# Changing a nanobody against a sulfur carrier protein

The surface covered by this nanobody lay on the molybdopterin synthase sulfur carrier subunit from Pseudomonadota. It took in a patch of strands rich in phenylalanine and alanine, the neighboring loops, the edge of a helix and a tail ending in two glycines.

Target sequence: MHLKIFFFAELRERMNREFIESEFQGVKNVRELQEKLEEKFEVLRGCFAESKLIKIAINHEYRSLDAELRDGDEVAFFPPVTGG

Starting nanobody: QVQLVESGGGLVQAGDSLRLSCAASGRTFRGYVMGWFRQALGKEREFVAVIIWPVGEPYYTDSVKGRFTISRDNAKNTVYLQMNSLKPEDTAVYYCARGEIQANVDVRPESLYDYWGQGTQVTVSS

In silico complex, binder last:
């Protein structure tokens, strides 16, 4: 499956790029995608730990770790922010 | 290079509505946050509204909640501010801004925003 994956803040700094575009096999949900990313990119190890509170978007909508992934999806990982 | 161009300002009466637009151009400059600040004559520029681009989540200053709505069009790389029930106190130059944000920070400080438009004047007569 072909995915476009955006990184923000510390994730962007660790990856030294705004996004990657790659093929992933056998990945059915975001949890499995995060595991594959940590396997493929050593700099990401530990970045998706529950204590980091990383937010997930698929195609510009908030999603959970159990969200299904489909060919052509845009996935974003970003930290929480406050508005006041 | 990123360029932000505001439009939609003008002179209106209290109670009227206006819609501001901010078109972003240039290569691949989706900010983590995009939004609107305003500066009234003789005052410091203040936060109005911002949208978290990845998901379109909005944040507003208290004085505009329920009257203003920020939105985005991902295909056009454009942010909108729908301003309803306008008051004379809303009179200001409105600036579009784009920023990258580190984790766990407040989105309101203007120092977080690295690109700014030239502004559009909104004048609300009583």
């Amino acid at each position: 499956m072909h995915l476009k994956i955006f990184f923000f803040a510390e994730l962007r700094e660790r990856m030294n790029r705004e996004f990657i575009e790659s093929e992933f096999q056998g990945v059915k949900n975001v949890r499995e995608l995060q595991e594959k990313l940590e396997e493929k990119f050593e700099v990401l190890r530990g970045c998706f730990a529950e204590s980091k509170l990383i937010k997930i978007a698929i195609n510009h909508e908030y999603r959970s770790l159990d969200a299904e992934l489909r060919d052509g999806d845009e996935v974003a990982f970003f930290p929480p922010v406050t508005g006041g | 290079q990123v360029q932000l161009v505001e439009s939609g300002g003008g002179l209106v009466q209290a109670g009227d509505s206006l819609r501001l637009s901010c078109a972003a151009s240039g290569r691949t400059f989706r900010g983590y946050v995009m939004g609107w600040f305003r500066q009234a004559l003789g005052k410091e520029r203040e936060f109005v509204a911002v949208i978290i681009w990845p998901v379109g989540e909005p944040y507003y200053t208290d004085s505009v909640k329920g009257r203003f709505t920020i939105s985005r069009d991902n295909a056009k790389n454009t942010v909108y501010l729908q301003m309803n029930s306008l008051k004379p106190e809303d009179t200001a130059v409105y600036y579009c801004a784009r920023g990258e944000i580190q984790a766990n920070v407040d989105v309101r400080p203007e120092s977080l925003y690295d690109y700014w438009g030239q502004g559009t004047q909104v004048t609300v007569s009583s």

All structures and binding effects here were inferred by computation, not observed in experiments. Numbering runs sequentially along each chain, without an antibody scheme. At each step, a script changed the best binder so far, called the reference.

1. R to S at position 30 and Y to N at position 32 changed CDR1 residues that grazed the target's E74 and F8, respectively. The predicted verdict was inconsequential, and neither change was kept. S30 packed against target F6 and hydrogen-bonded to E18, while N32 had no steady partner. The binder's R98 came near the like-charged target R12, perhaps offsetting any gain.

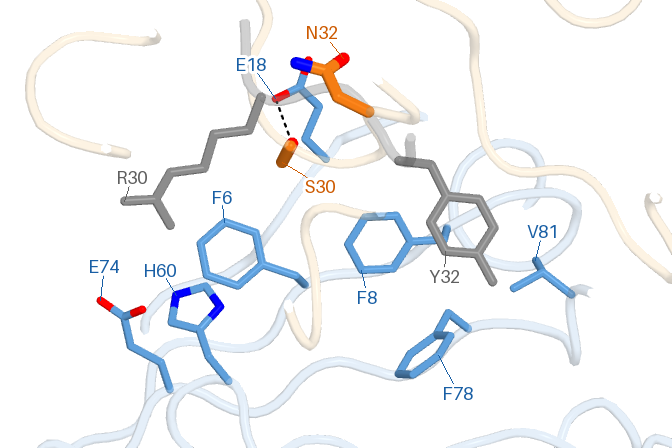
R to S at position 30 and Y to N at position 32 near target F6, F8, E18 and E74, with old side chains gray, new ones orange and target residues blue. These views use one predicted model apiece and draw its polar contacts as dashes; a bond that most other predictions lack is treated as absent in the text.

2. E to P at position 100 replaced a CDR3 residue that formed a salt bridge with target R12. Predicted recognition was poorer than in the reference. No reliable pose emerged, so the contacts could not explain the loss, but proline's rigid backbone may have distorted the loop.

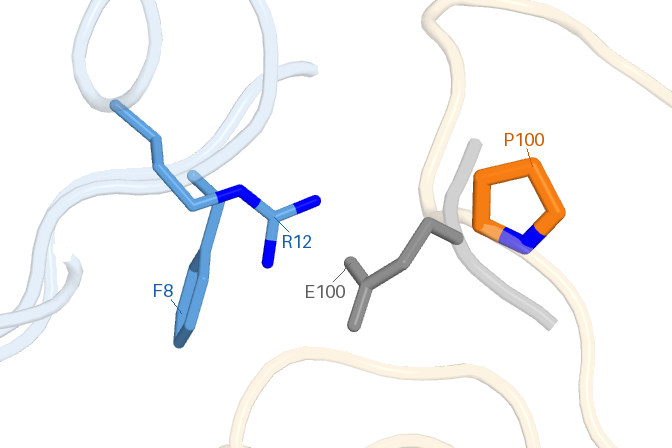
E to P at position 100, with target F8 and R12.

3. V to S at position 55 changed a CDR2 residue nestled against target A57, Y62 and F78. Predicted binding dropped. The binder could not be placed with confidence; a small polar serine probably suited this greasy patch less well than valine.

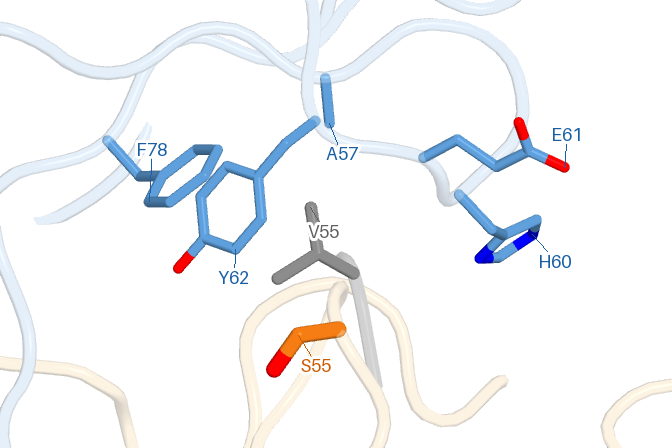
V to S at position 55, with target A57, Y62 and F78.

4. V to I at position 105 enlarged a CDR3 residue whose backbone hydrogen-bonded to that of target T82. When this was modeled, the complex was essentially unaffected, and valine stayed. Isoleucine only brushed target V81 and T82, suggesting that this particular bond was dispensable.

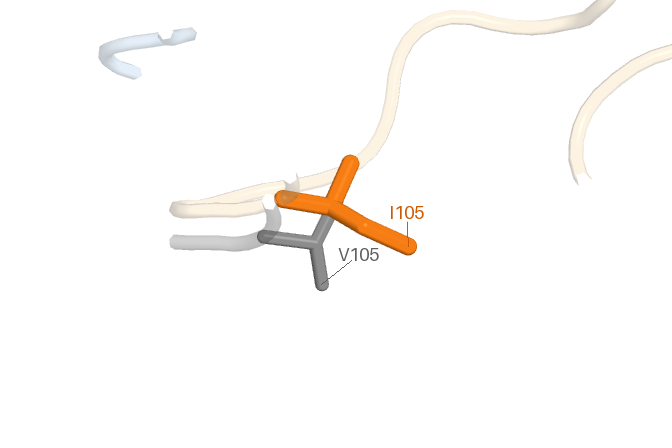
V to I at position 105, with no target residue close enough to draw.

5. V to F at position 55 put an aromatic ring where valine met target A57, Y62 and F78. The computed verdict was detrimental. There was no trustworthy pose to inspect, but the result suggested that being hydrophobic was not enough here and that shape mattered too.

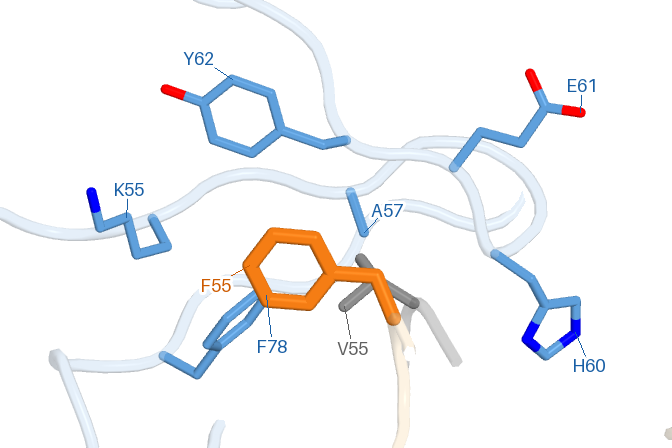
V to F at position 55, with target A57, H60, Y62 and F78.

6. P to S at position 54 came with E to L at position 100. The proline had rested on target F8 and F78, its backbone hydrogen-bonded to H60, while the glutamate paired with target R12. Modeled recognition fell below the reference's. No dependable pose resulted, and neither change could be blamed alone.

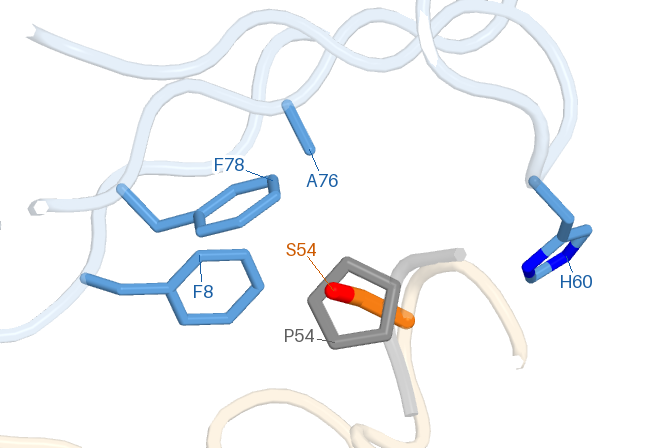
P to S at position 54, with target F8, H60, A76 and F78.

7. D to Y at position 106 changed a residue that skimmed T82, G83 and G84 in the target's tail. Predicted binding stayed level, so the reference stood. Tyrosine lay against those same residues, but binder I52 lost target V81, binder R108 lost target G83, and the salt bridge from binder E100 disappeared. Gains and losses plausibly canceled.

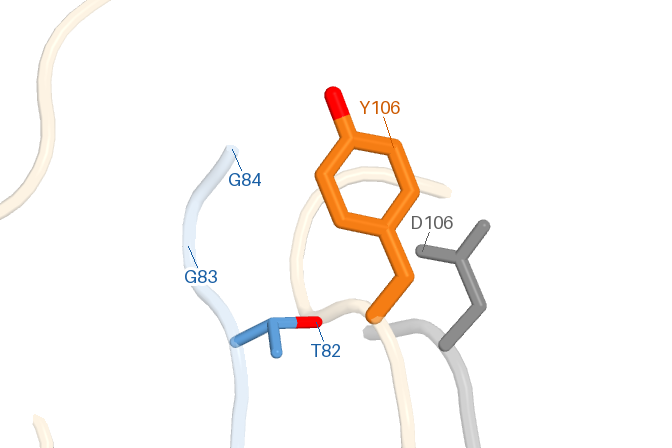
D to Y at position 106, with target T82, G83 and G84.

8. V to M at position 55 was paired with Y to F at position 59. Valine had contacted target A57, Y62 and F78, and tyrosine target T82 and G83. The modeled complex was destabilized, with no convincing pose. A poor fit for the longer methionine would agree with the earlier changes at 55, though this pair did not isolate it.

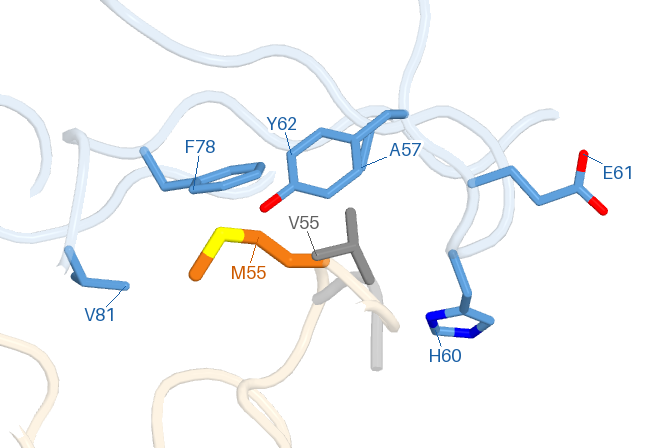
V to M at position 55, with target A57, Y62 and F78.

9. R to L at position 108 removed a positive charge from a residue lying against target G83 and G84. The change was judged inconsequential for predicted binding and was set aside. Leucine kept that packing, which apparently needed no charge. Binder D106 gained a hydrogen bond to the backbone of target G84, while binder E100 lost its salt bridge and binder N104 its backbone bond to target P80.

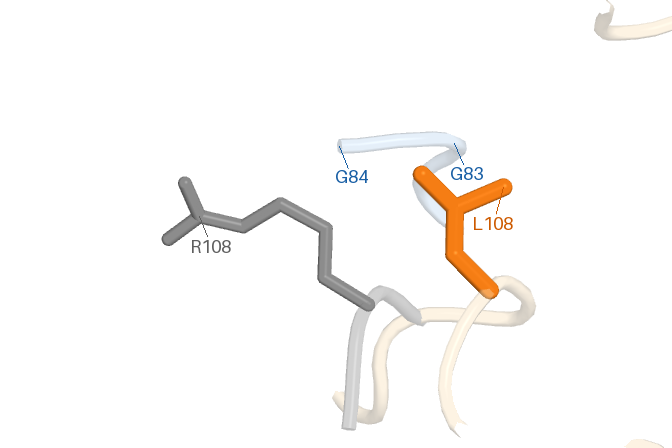
R to L at position 108, with target G83 and G84.

10. P to S at position 54 and Y to S at position 59 replaced rings that had covered target F8 and F78, and T82 and G83, respectively. Recognition was predicted to be poorer than in the reference. The binder's placement was uncertain; small serines may have offered too little packing surface at either site or both.

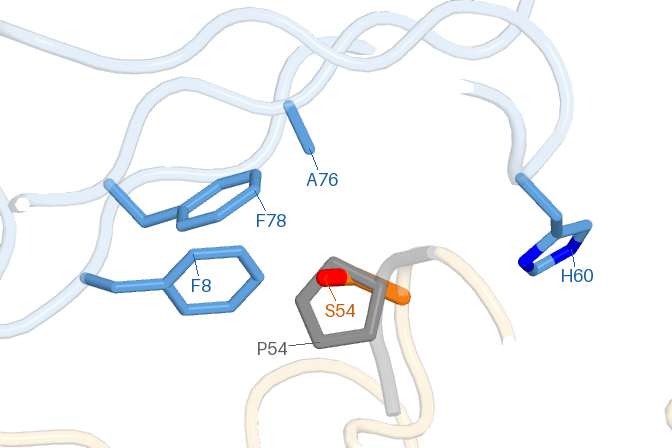
P to S at position 54, near target F8, H60 and F78.

11. P to N at position 54 accompanied D to H at position 106. Proline had engaged target F8, H60 and F78, whereas aspartate only grazed the tail. Expected binding dropped, and no clear pose emerged. A short polar group on the aromatic patch was a plausible cause, although the histidine could not be ruled out.

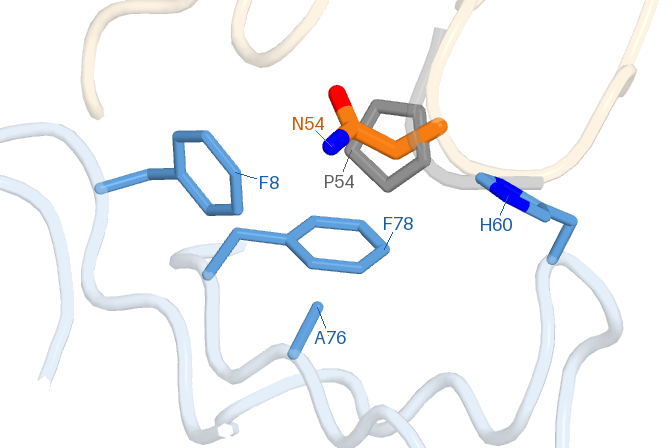
P to N at position 54, with target F8, H60, A76 and F78.

12. V to I at position 33 and S to G at position 111 altered residues with no lasting target contact. In the model, the complex was about as stable as before, and neither change was retained. The new residues made no steady contact either, which probably explained the indifference.

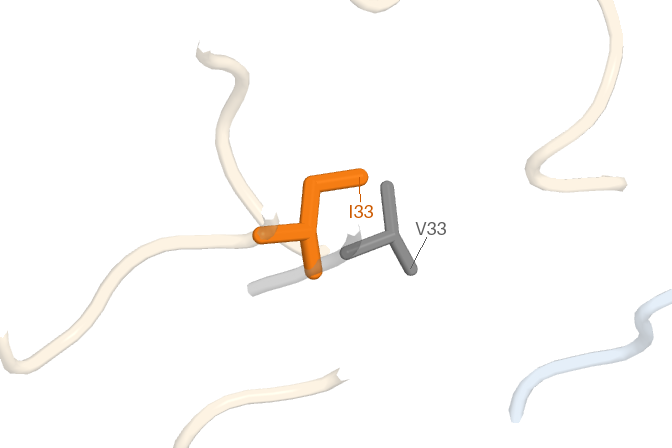
V to I at position 33, with no target residue near enough to show.

13. V to H at position 55 brought a polar ring to valine's place against target A57, Y62 and F78. The predicted effect was detrimental, and the pose was unresolved. Together with serine and phenylalanine, histidine pointed to a site that preferred a compact, nonpolar side chain.

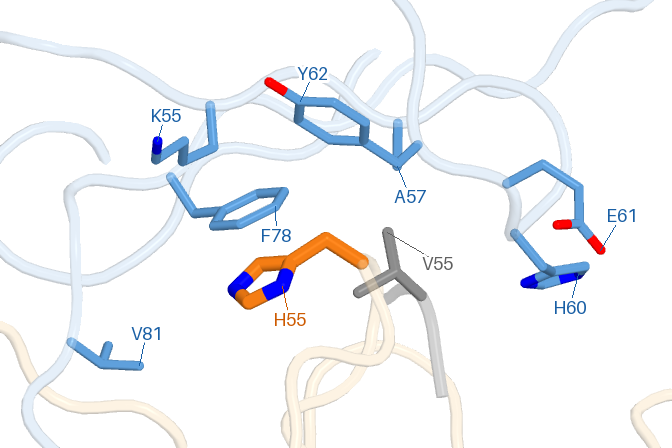
V to H at position 55, with target A57, H60, Y62 and F78.

14. P to Y at position 54 replaced the proline that sat on target F8 and F78 and bonded through its backbone to H60. Predicted recognition was greatly improved, and this variant became the reference. Tyrosine kept the backbone bond and gave up F78, but spread over target F8, A57, H60, E74 and A76 and hydrogen-bonded to E74. Binder R30 also settled against target F8. The large ring likely covered strand surface that proline could not reach.

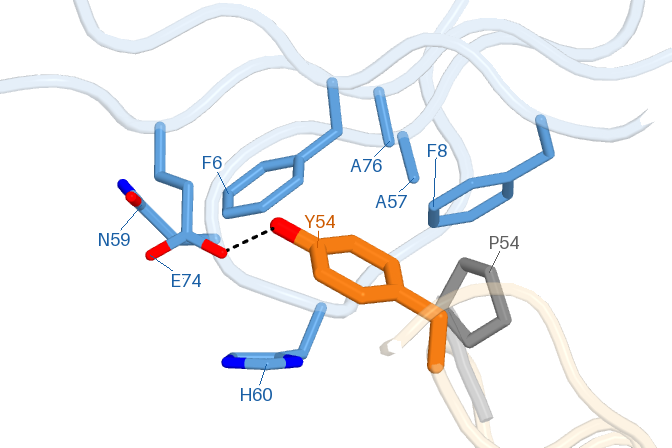
P to Y at position 54, with target F8, A57, H60, E74 and A76.

15. Y to F at position 59 came with V to M at position 105. In the new reference, that tyrosine lay on target T82 and G83, and the valine only brushed target V81 and T82. Predicted binding rose, and both changes were carried forward. F59 added target V81 to its packing, and the M105 backbone hydrogen-bonded to target T82. Binder V55 gained contact with target H60, while binder N104 lost its backbone bond to target P80. A closer fit along the tail seemed likely, but neither change could be credited alone.

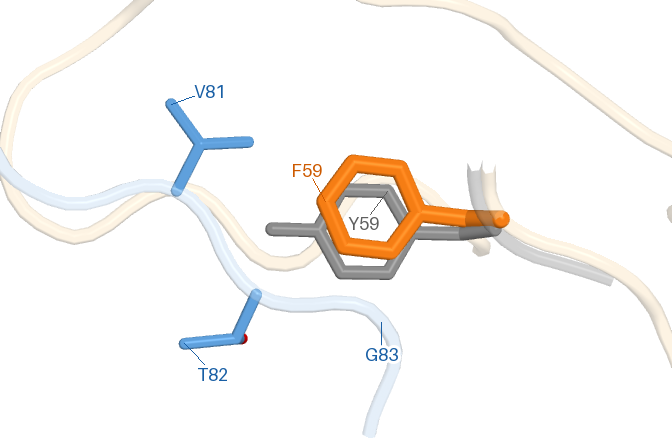
Y to F at position 59, with target V81, T82 and G83.

16. E to W at position 100 exchanged the salt-bridge partner of target R12 for a bulky neutral ring. The modeled complex was essentially unaffected, so glutamate stayed. Tryptophan made only glancing contact with R12. The salt bridge therefore appeared optional, and proline's earlier penalty more likely came from its backbone.

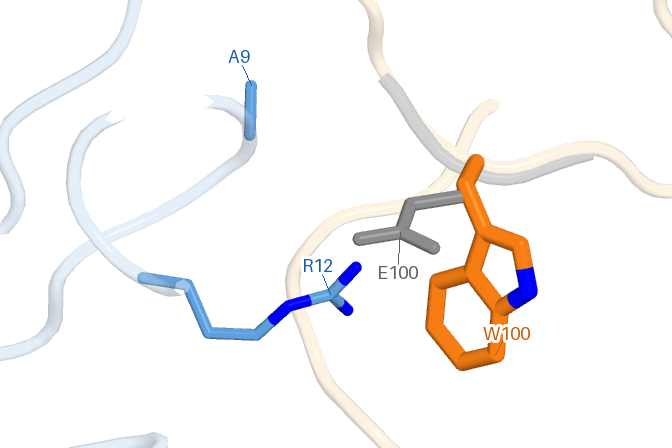
E to W at position 100, with target A9 and R12.

17. I to N at position 101 changed a CDR3 residue packed against target P79 and V81. The computed verdict was strongly detrimental, and the change was discarded. Asparagine hydrogen-bonded to target R12 instead. Binder Y32 gained target F8 and F78, while binder R30 left target F8 and binder V55 left target H60. The new contacts apparently could not replace a hydrophobic anchor at the base of the tail.

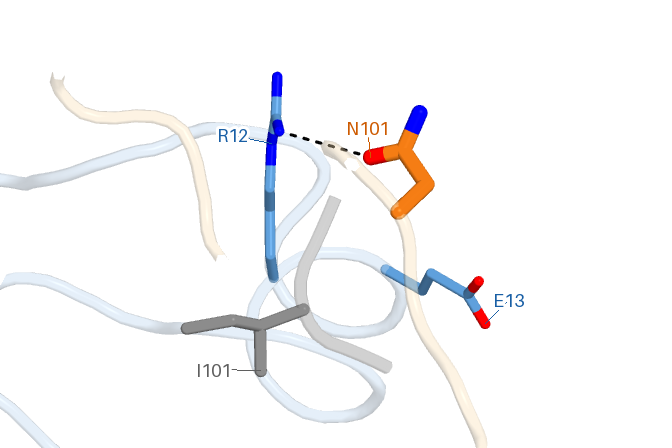
I to N at position 101, with the old binder laid onto the new pose beside target R12 and E13.

The best design came from step 15 and carried P to Y at position 54, Y to F at position 59 and V to M at position 105. It was predicted to be far better than the start, with moderate confidence in its interface.

Final nanobody: QVQLVESGGGLVQAGDSLRLSCAASGRTFRGYVMGWFRQALGKEREFVAVIIWYVGEPFYTDSVKGRFTISRDNAKNTVYLQMNSLKPEDTAVYYCARGEIQANMDVRPESLYDYWGQGTQVTVSS

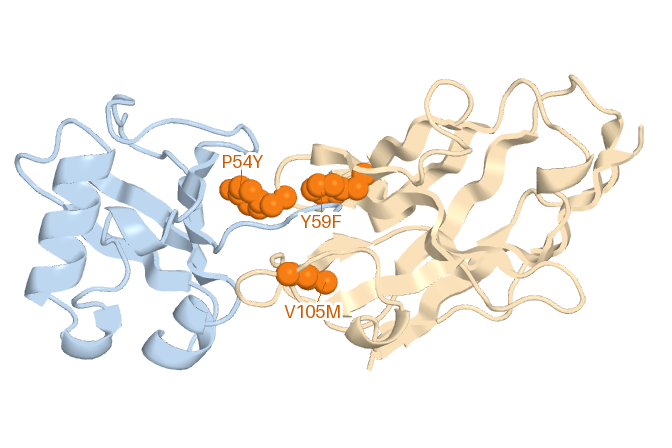
The whole final complex, with the target pale blue, the binder pale orange and side chains that differ from the start as orange spheres.

Against this target, the predictions favored a binder that covered the strand patch and held the tail. On the patch, they preferred a broad tyrosine at binder position 54, reaching across target F8, H60, E74 and A76, next to a compact valine at 55 against target Y62 and F78. Along the tail, they favored hydrophobic isoleucine at 101 against target P79 and V81, and phenylalanine at 59 together with methionine at 105, with the backbones of 105 and 107 bonded to target T82.

Charge at binder positions 100, 106 and 108 appeared to matter little. The predictions argued against polar or bulky replacements at 55, proline at 100 and, most strongly, polar asparagine at 101. Small polar residues at 54 also looked unfavorable, though they were only tried alongside other changes.